Mutations in a nanobody designed against ASZ1

The target is the ASZ1 protein from Neognathae, possibly a single domain of it.

Target sequence: MLQADKNEALKKALFRGDASLIEELLNSGISIETSFQFGWTPLMCAASVANFAVVRLLLDRGANACFEIDKYTVLMAACTAQASEENILNTVELLLSRNADPNLTCRY

Starting nanobody, numbered sequentially along the chain: QVQLQESGGGLVQAGGSLRLSCAASGNGFRNMVMGWYRQAPGKEREFVAGIVYDIPSYADSVKGRFTISRDNAKNTVYLQMNSLKPEDTAVYYCAAEEIGSPDDYWGQGTQVTVSS

Structure prediction before any mutation:
């Protein structure tokens, strides 16, 4: 699989929550901090859908919970997710437990 | 389905300015990351600027010279390009991605040529 195809497969797997494929692709050598369109990281993509299991998987593999693009943070992505309030709260709580900066949270 | 239409490209002398526009059709404009990429001949397409809600971001090569903005009432994003250099010569593509989705959208591109 070409590198560009692997990056696209990872992006799609992050949004649909396919944890097995995510791990396979990361084990194949794609950086945990790889940059997608507009500079998004895997953690930011997973946070944007408030998928607790995928966010936990990425954090356990060393993803940067304090990542931001200028002033748009992983916490903001989680806070604006179109998901249940419970999933959003659990995901935000997890990010905070892993050193996400609460002063940059939930402005939207 | 979202469609993106760029305008405002052209020929300009070094040191000059241009303003690009990208009109988006479709619903959900406010929930999109909007931005600009560019591609010079023989090079890969590269990020120029993006905007998430009202928070802009820029490639290092354009910081301080380019400004991205959006007008949600007109479903339009703008790129103000000042202090243009010959190395800014490229086809500029409008790009959009819906937050929470892997789907992305691209315009057809508008040529910007900066002469010495």
């Amino acid at each position: 699989m070409l590198q560009a195809d692997k990056n696209e497969a990872l992006k799609k797997a992050l949004f649909r929550g396919d944890a097995s494929l995510i791990e396979e692709l990361l084990n194949s050598g794609i950086s945990i901090e790889t940059s997608f369109q507009f500079g998004w990281t895997p953690l930011m993509c997973a946070a944007s859908v408030a998928n607790f299991a995928v966010v936990r998987l990425l954090l356990d593999r060393g993803a940067n919970a304090c990542f931001e693009i200028d002033k748009y943070t992983v916490l903001m992505a989680a806070c604006t997710a179109q998901a249940s309030e419970e999933n959003i709260l659990n995901t935000v709580e997890l990010l905070l437990s892993r050193n996400a900066d609460p002063n940059l949270t939930c402005r939207y | 389905q979202v469609q993106l239409q760029e305008s405002g490209g052209g020929l300009v002398q070094a040191g000059g300015s241009l303003r690009l526009s990208c009109a988006a059709s479709g619903n959900g404009f406010r929930n999109m990351v909007m931005g600009w990429y560019r591609q010079a001949p023989g090079k890969e397409r590269e990020f120029v600027a993006g905007i998430v809600y009202d928070i802009p971001s820029y490639a290092d090569s354009v910081k301080g010279r380019f400004t991205i903005s959006r007008d949600n009432a007109k479903n339009t994003v703008y790129l103000q390009m000042n202090s243009l250099k010959p190395e800014d010569t490229a086809v500029y593509y409008c790009a959009a991605e819906e937050i929470g989705s892997p789907d992305d959208y691209w315009g057809q591109g508008t040529q910007v040529t900066v002469s010495s």

All structures and binding outcomes here are predictions drawn from modeled interfaces, not measurements.

Trial 1 makes G50W+A96N in the binder. G50, in CDR2, only grazes target F38, while A96, in CDR3, grazes target Q37 and F38. The variant is predicted to bind worse than the starting design, which remains the incumbent. The model cannot place it on the target with confidence. Larger side chains may crowd the space around F38, though either mutation could be responsible.

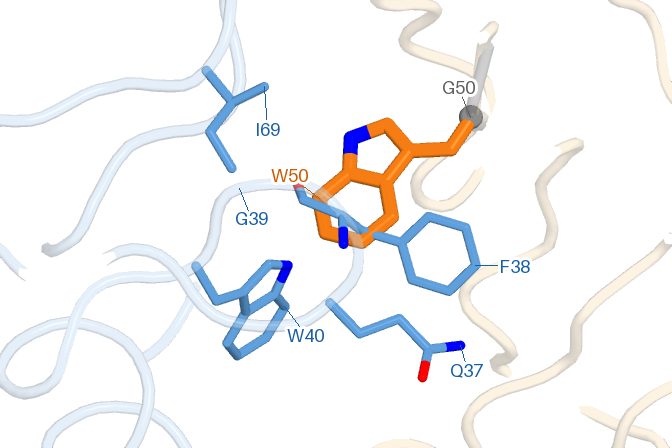
G50W laid onto the earlier design's pose near target Q37, F38, W40 and I69, with the old side chain gray, the new one orange and target residues blue. Each close-up shows one of several predicted models, with close polar atoms joined by dashes; the description keeps to bonds found in a majority of the models.

Trial 2 tests V33I+E97M. V33, in CDR1, rests against target F38 and W40, and E97, in CDR3, touches F38 and forms a salt bridge with target K11. This pair is predicted to bind far better and becomes the incumbent. Both I33 and M97 contact the two aromatic residues, while binder D104 takes over the bridge to K11. The likely benefit is fuller nonpolar cover of the rings, with a carboxylate removed from beside them and the lysine still paired.

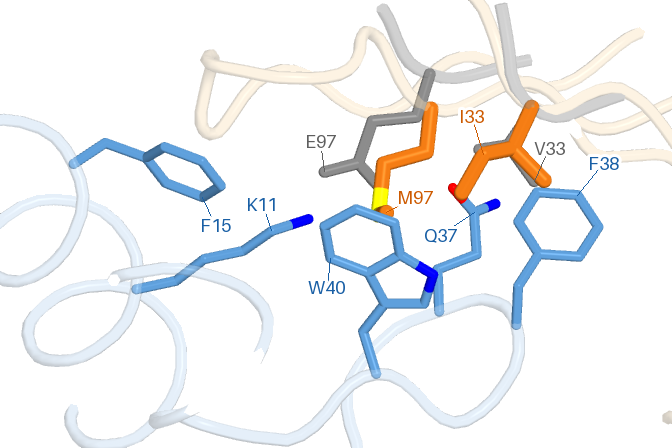
E97M and V33I with target K11, F15, Q37, F38 and W40.

Trial 3 combines Y58Q+G100D+D104E. Binder Y58 lies at the edge of target D70, G100 brushes target F15, S48 and V49, and D104 pairs with K11 while touching Q37. By the model, the variant is less likely to bind. E104 keeps both contacts, Q58 and D100 remain marginal, and binder I99 gains a backbone hydrogen bond to target S48. The contacts do not explain the decline, although a charge near F15 and V49 may be costly.

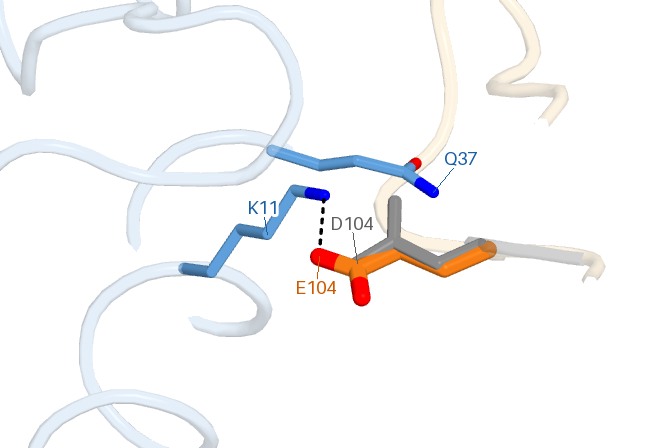
D104E with target K11 and Q37.

In trial 4 the mutations are Y53K+S101G. Y53, in CDR2, leans on target Y72, whereas S101, in CDR3, scarcely reaches target F15. Together they are predicted to be harmless but offer no gain, so the incumbent stands. K53 only skims target T80, and binder P102 leaves K11 and F15, while binder Y58 gains a backbone hydrogen bond to D70. These changes may offset one another.

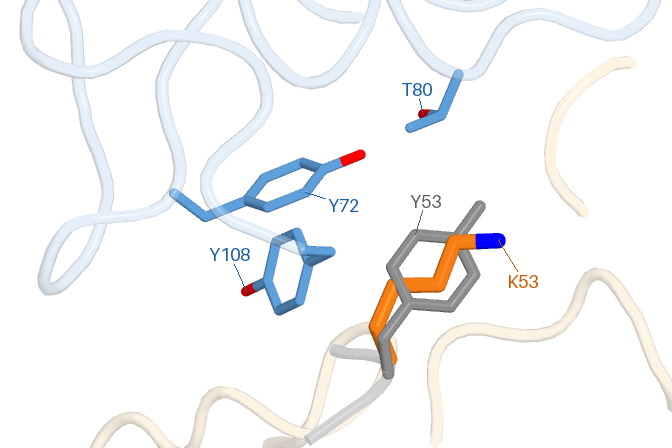
Y53K with target Y72, T80 and Y108.

Trial 5 introduces S57T+E98I. S57, in CDR2, sits against target D70, and E98, in CDR3, has no stable partner on the target. The combination is predicted to be helpful, and both mutations are carried forward. T57 now reaches target I69 as well, plausibly through its added methyl group, while I98 still makes no lasting contact. Binder I55 gains target M76, and binder Y58 and K63 engage D70 through a backbone hydrogen bond and a salt bridge, respectively. This seems to outweigh the contacts lost by binder Y53 and P102.

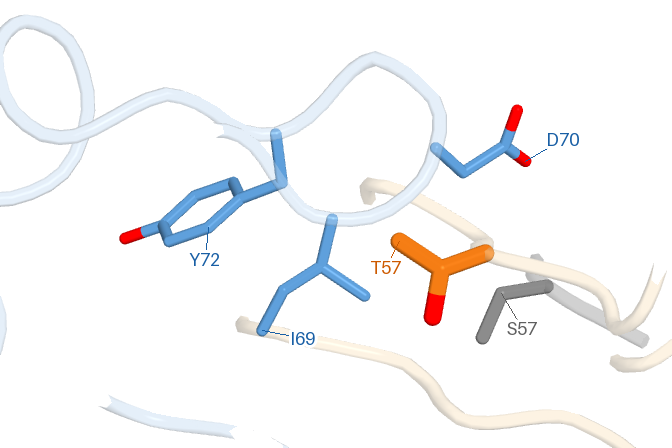
S57T with target I69, D70 and Y72.

Trial 6 applies I33L+I99V to two binder isoleucines: I33 covers target F38 and W40, and I99 meets W40 and S48. Binding is predicted to be worse. L33 retains both aromatic partners, but the shorter V99 loses W40, and binder M97 and Y105 part from target Q37. Poorer coverage of the tryptophan is a plausible cause, though a changed fit at position 33 could contribute.

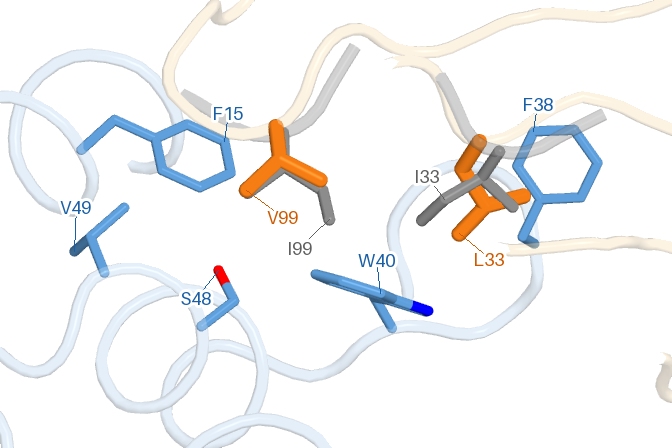
I99V and I33L with target F15, F38, W40, S48 and V49.

Trial 7 makes I33M+T57Y+P102D. In the incumbent, I33 contacts target F38 and W40, T57 contacts I69 and D70, and P102, in CDR3, contacts K12. The model rates this variant less likely to bind. The old contacts survive, and Y57 adds packing with target Y72 and hydrogen bonds to W40 and the F38 backbone. However, binder M97 and Y105 again lose Q37, suggesting that a shift in CDR3 costs more than the tyrosine supplies.

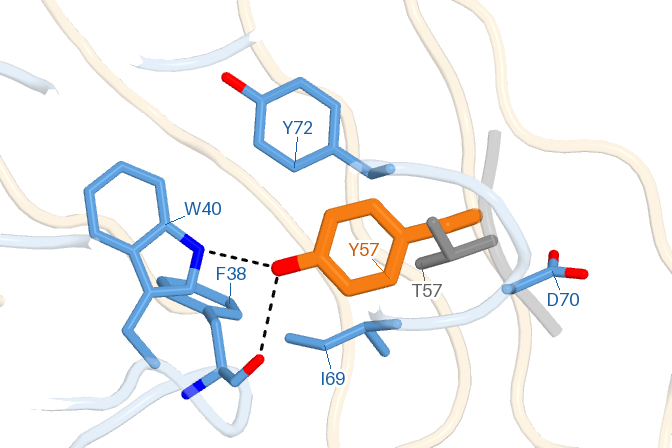
T57Y with target F38, W40, I69, D70 and Y72.

Trial 8 pairs T57S+P102E, replacing the binder threonine that touches target I69 and D70 and the proline beside target K12. The result is predicted to be harmful. S57 gives up I69, and binder contacts with M76 and Q37 are lost at I55, M97 and Y105. E102 forms a salt bridge with target R16, but binder D104 now lies near the like charge of target E8. The new ion pair apparently cannot repay these costs.

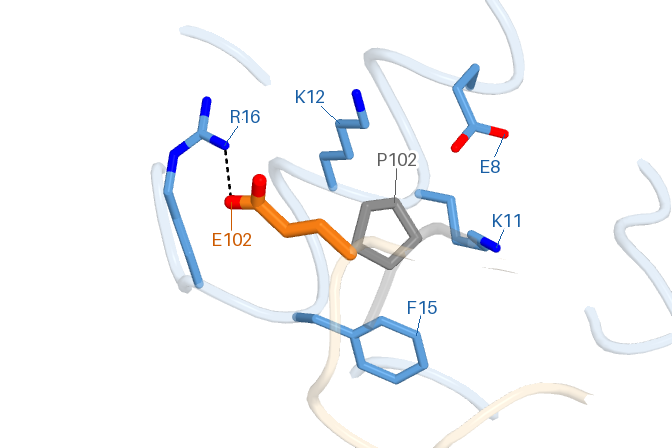
P102E with target E8, K11, K12, F15 and R16.

Trial 9 examines R30S+V52I+D103E. Binder R30, in CDR1, has no persistent target contact, V52 lies against target Y72, and D103 is near the similarly charged target E8. The variant is predicted to bind about as well as the incumbent and is not adopted. I52 keeps Y72, S30 stays uninvolved, and E103 avoids E8. Target D70 gains a hydrogen bond from binder T57 but loses Y58 and K63, so gains and losses may roughly cancel.

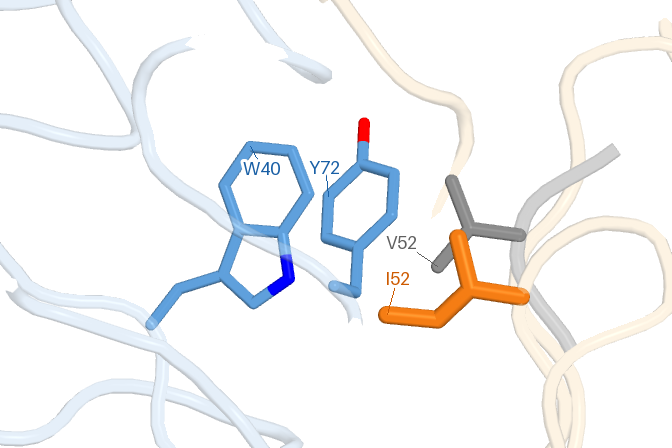
V52I with target W40 and Y72.

Trial 10 tests Y53F+Y58F+I99T. Binder Y53 touches target T80, Y58 makes a backbone hydrogen bond with D70, and I99 rests on W40 and S48. This variant is predicted to bind worse. The phenylalanines preserve their predecessors' contacts, and F53 adds target Y72, but T99 loses S48 while binder Y105 and W106 release Q37. As with valine, a smaller residue at 99 may support CDR3 less well, although neither trial isolates that change.

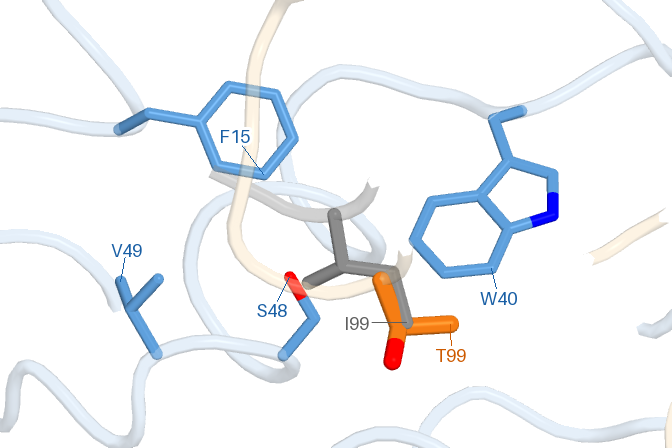
I99T with target F15, W40, S48 and V49.

Trial 11 places G100Y+S101I in CDR3, where G100 brushes target F15 and V49 and S101 brushes K11 and F15. These mutations are predicted to be harmful. Y100 settles against V49 and hydrogen bonds to the backbone of target Q82, while I101 finds no steady partner. Binder I99 trades W40 and S48 for F15, and Y105 loses its bond to Q37. The added bulk probably pulls the loop away from more useful contacts.

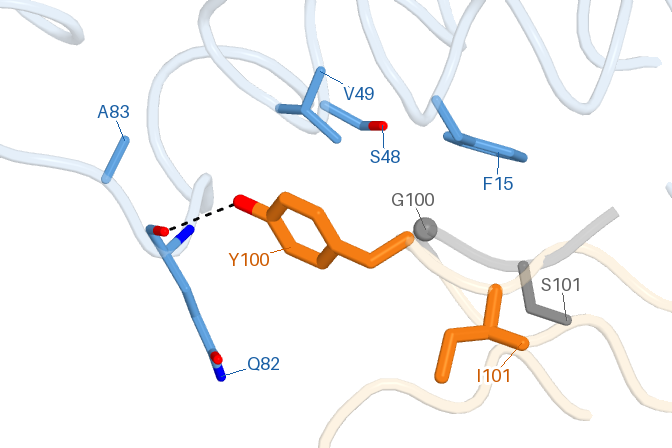
G100Y and S101I with target F15, S48, V49, Q82 and A83.

Trial 12 alters CDR2 with T57D+Y58I. T57 adjoins target I69 and D70, and Y58 shares a backbone hydrogen bond with D70. The modeled chance of binding falls. D57 keeps both neighbors but puts a negative charge next to D70, I58 disengages, and the salt bridge from binder K63 disappears. Repulsion between the two aspartates is a reasonable explanation.

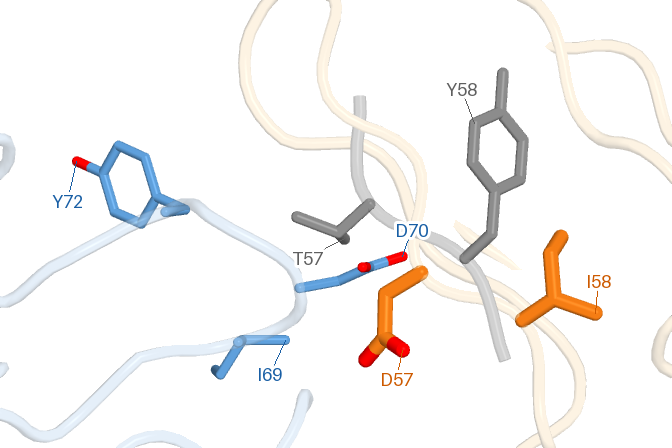
T57D and Y58I with target I69, D70 and Y72.

Trial 13 brings together I33P+P56L+D104S. Binder I33 covers target F38 and W40, P56 barely reaches D70, and D104 bridges to K11 and touches Q37. The variant is predicted to bind far worse. P33 loses W40, and the binder's framework residues Y37 and F47 no longer pack against F38. L56 remains peripheral, while S104 hydrogen bonds to K11 and Q37 without supplying a charge. Disrupted aromatic packing and the missing salt bridge probably both contribute.

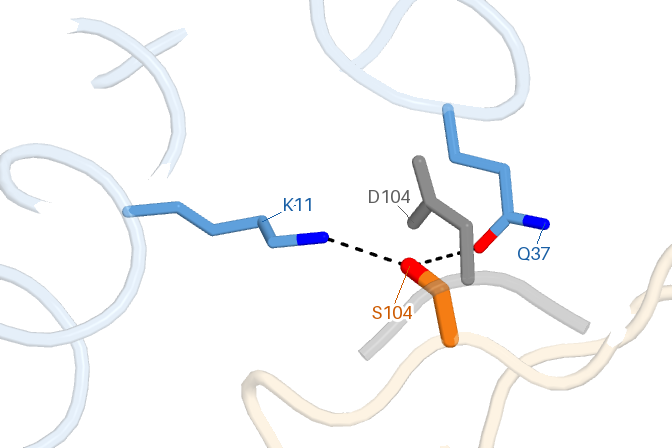
D104S with target K11 and Q37.

Trial 14 makes Y53N+G100A, changing the binder tyrosine against target T80 and the glycine bordering target F15 and V49. By the model, it is less likely to bind. N53 hydrogen bonds to T80 and A100 remains marginal, while binder Y105 loses its backbone bond to Q37. The cause is unclear, but every replacement of G100 tried accompanies a decline, so the loop may benefit from glycine's conformational freedom.

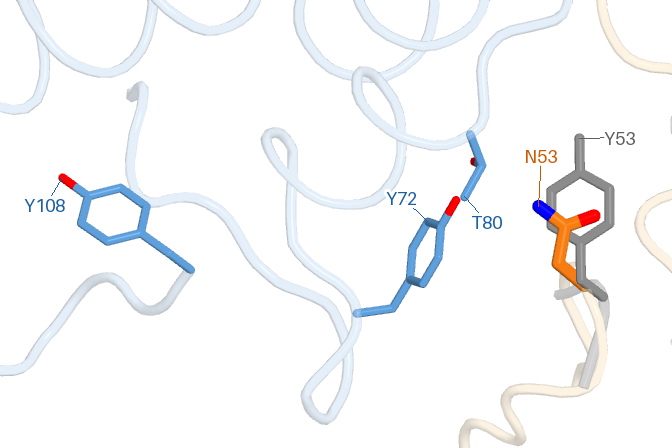
Y53N with target Y72, T80 and Y108.

Trial 15 tries G35A+S101N. G35, in CDR1, just touches target F38, and S101 makes glancing contact with K11 and F15. The predicted harm is large. No reliable pose emerges, so new contacts cannot be assigned. As in trial 1, a glycine beside F38 has been enlarged, suggesting that even a methyl group may intrude on the ring's space, although S101N cannot be excluded.

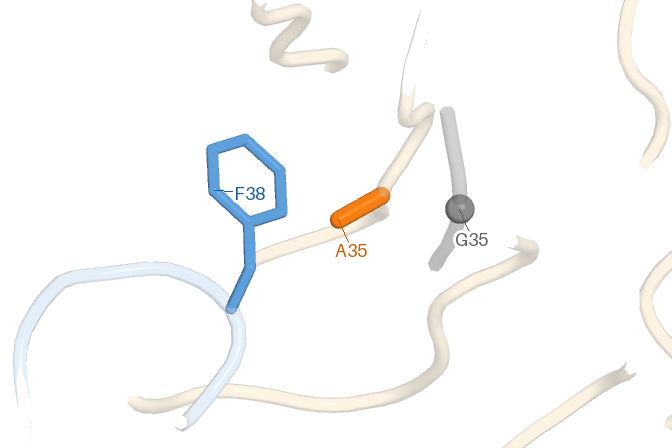
G35A with target F38.

Trial 16 combines R30S+D54E+I55G. Binder R30 and D54 have no stable target contacts, whereas I55, in CDR2, lies against target Y72, M76 and Y108. The variant is predicted to bind better and becomes the incumbent. E54 and G55 both make backbone hydrogen bonds with target D70, and binder Y53 moves from T80 to Y72 and M76. T57 and Y58 let go of D70, and S30 remains out of contact. Glycine may allow CDR2 to refold around the aspartate while the tyrosine takes over much of the isoleucine's packing.

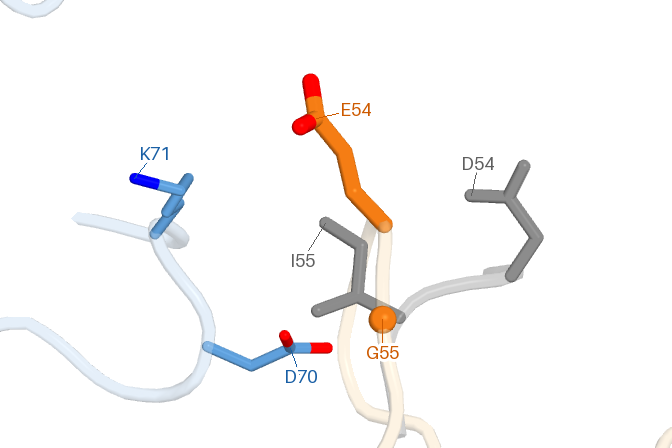
I55G and D54E near target D70 and K71, with the old binder laid onto the new pose.

The best design overall is that of trial 16, carrying R30S+V33I+D54E+I55G+S57T+E97M+E98I. It has a confidently modeled interface and is predicted to bind far better than the start.

Final sequence: QVQLQESGGGLVQAGGSLRLSCAASGNGFSNMIMGWYRQAPGKEREFVAGIVYEGPTYADSVKGRFTISRDNAKNTVYLQMNSLKPEDTAVYYCAAMIIGSPDDYWGQGTQVTVSS

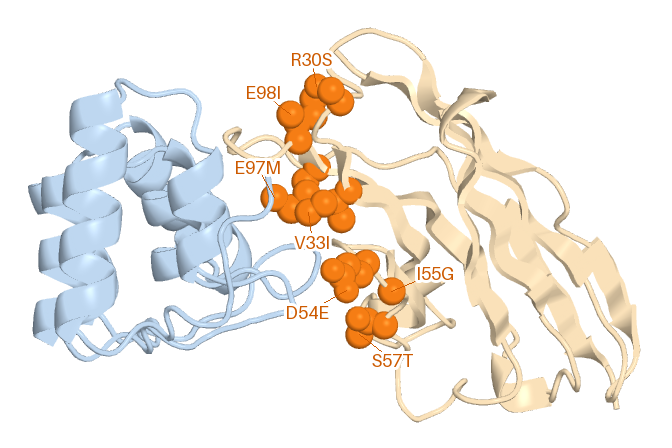
The final complex, with the target pale blue, the binder pale orange and side chains that differ from the start shown as orange spheres.

The predictions favor, above all, close nonpolar packing around target F38 and W40, supplied by binder I33, M97 and I99 with support from F47 and A95. Beside this patch, target Q37 is held by binder Y37, D104, Y105 and W106. They also favor an aspartate at binder 104 for target K11, and proline at 102 against K12 and F15. In CDR2, the favored arrangement has binder residues 53 to 55 making backbone hydrogen bonds with target D70, V52 against I69, and an aromatic side chain at 53 against Y72 and M76.

Since mutations were tested in groups, individual assignments remain inferences. The predictions argue against enlarging binder G35, G50 or G100, shortening I99, introducing proline at 33, removing the charge at 104, or placing an acidic side chain at 57 beside target D70. New peripheral hydrogen bonds and salt bridges appear to be a poor exchange for contacts with target Q37, F38 and W40.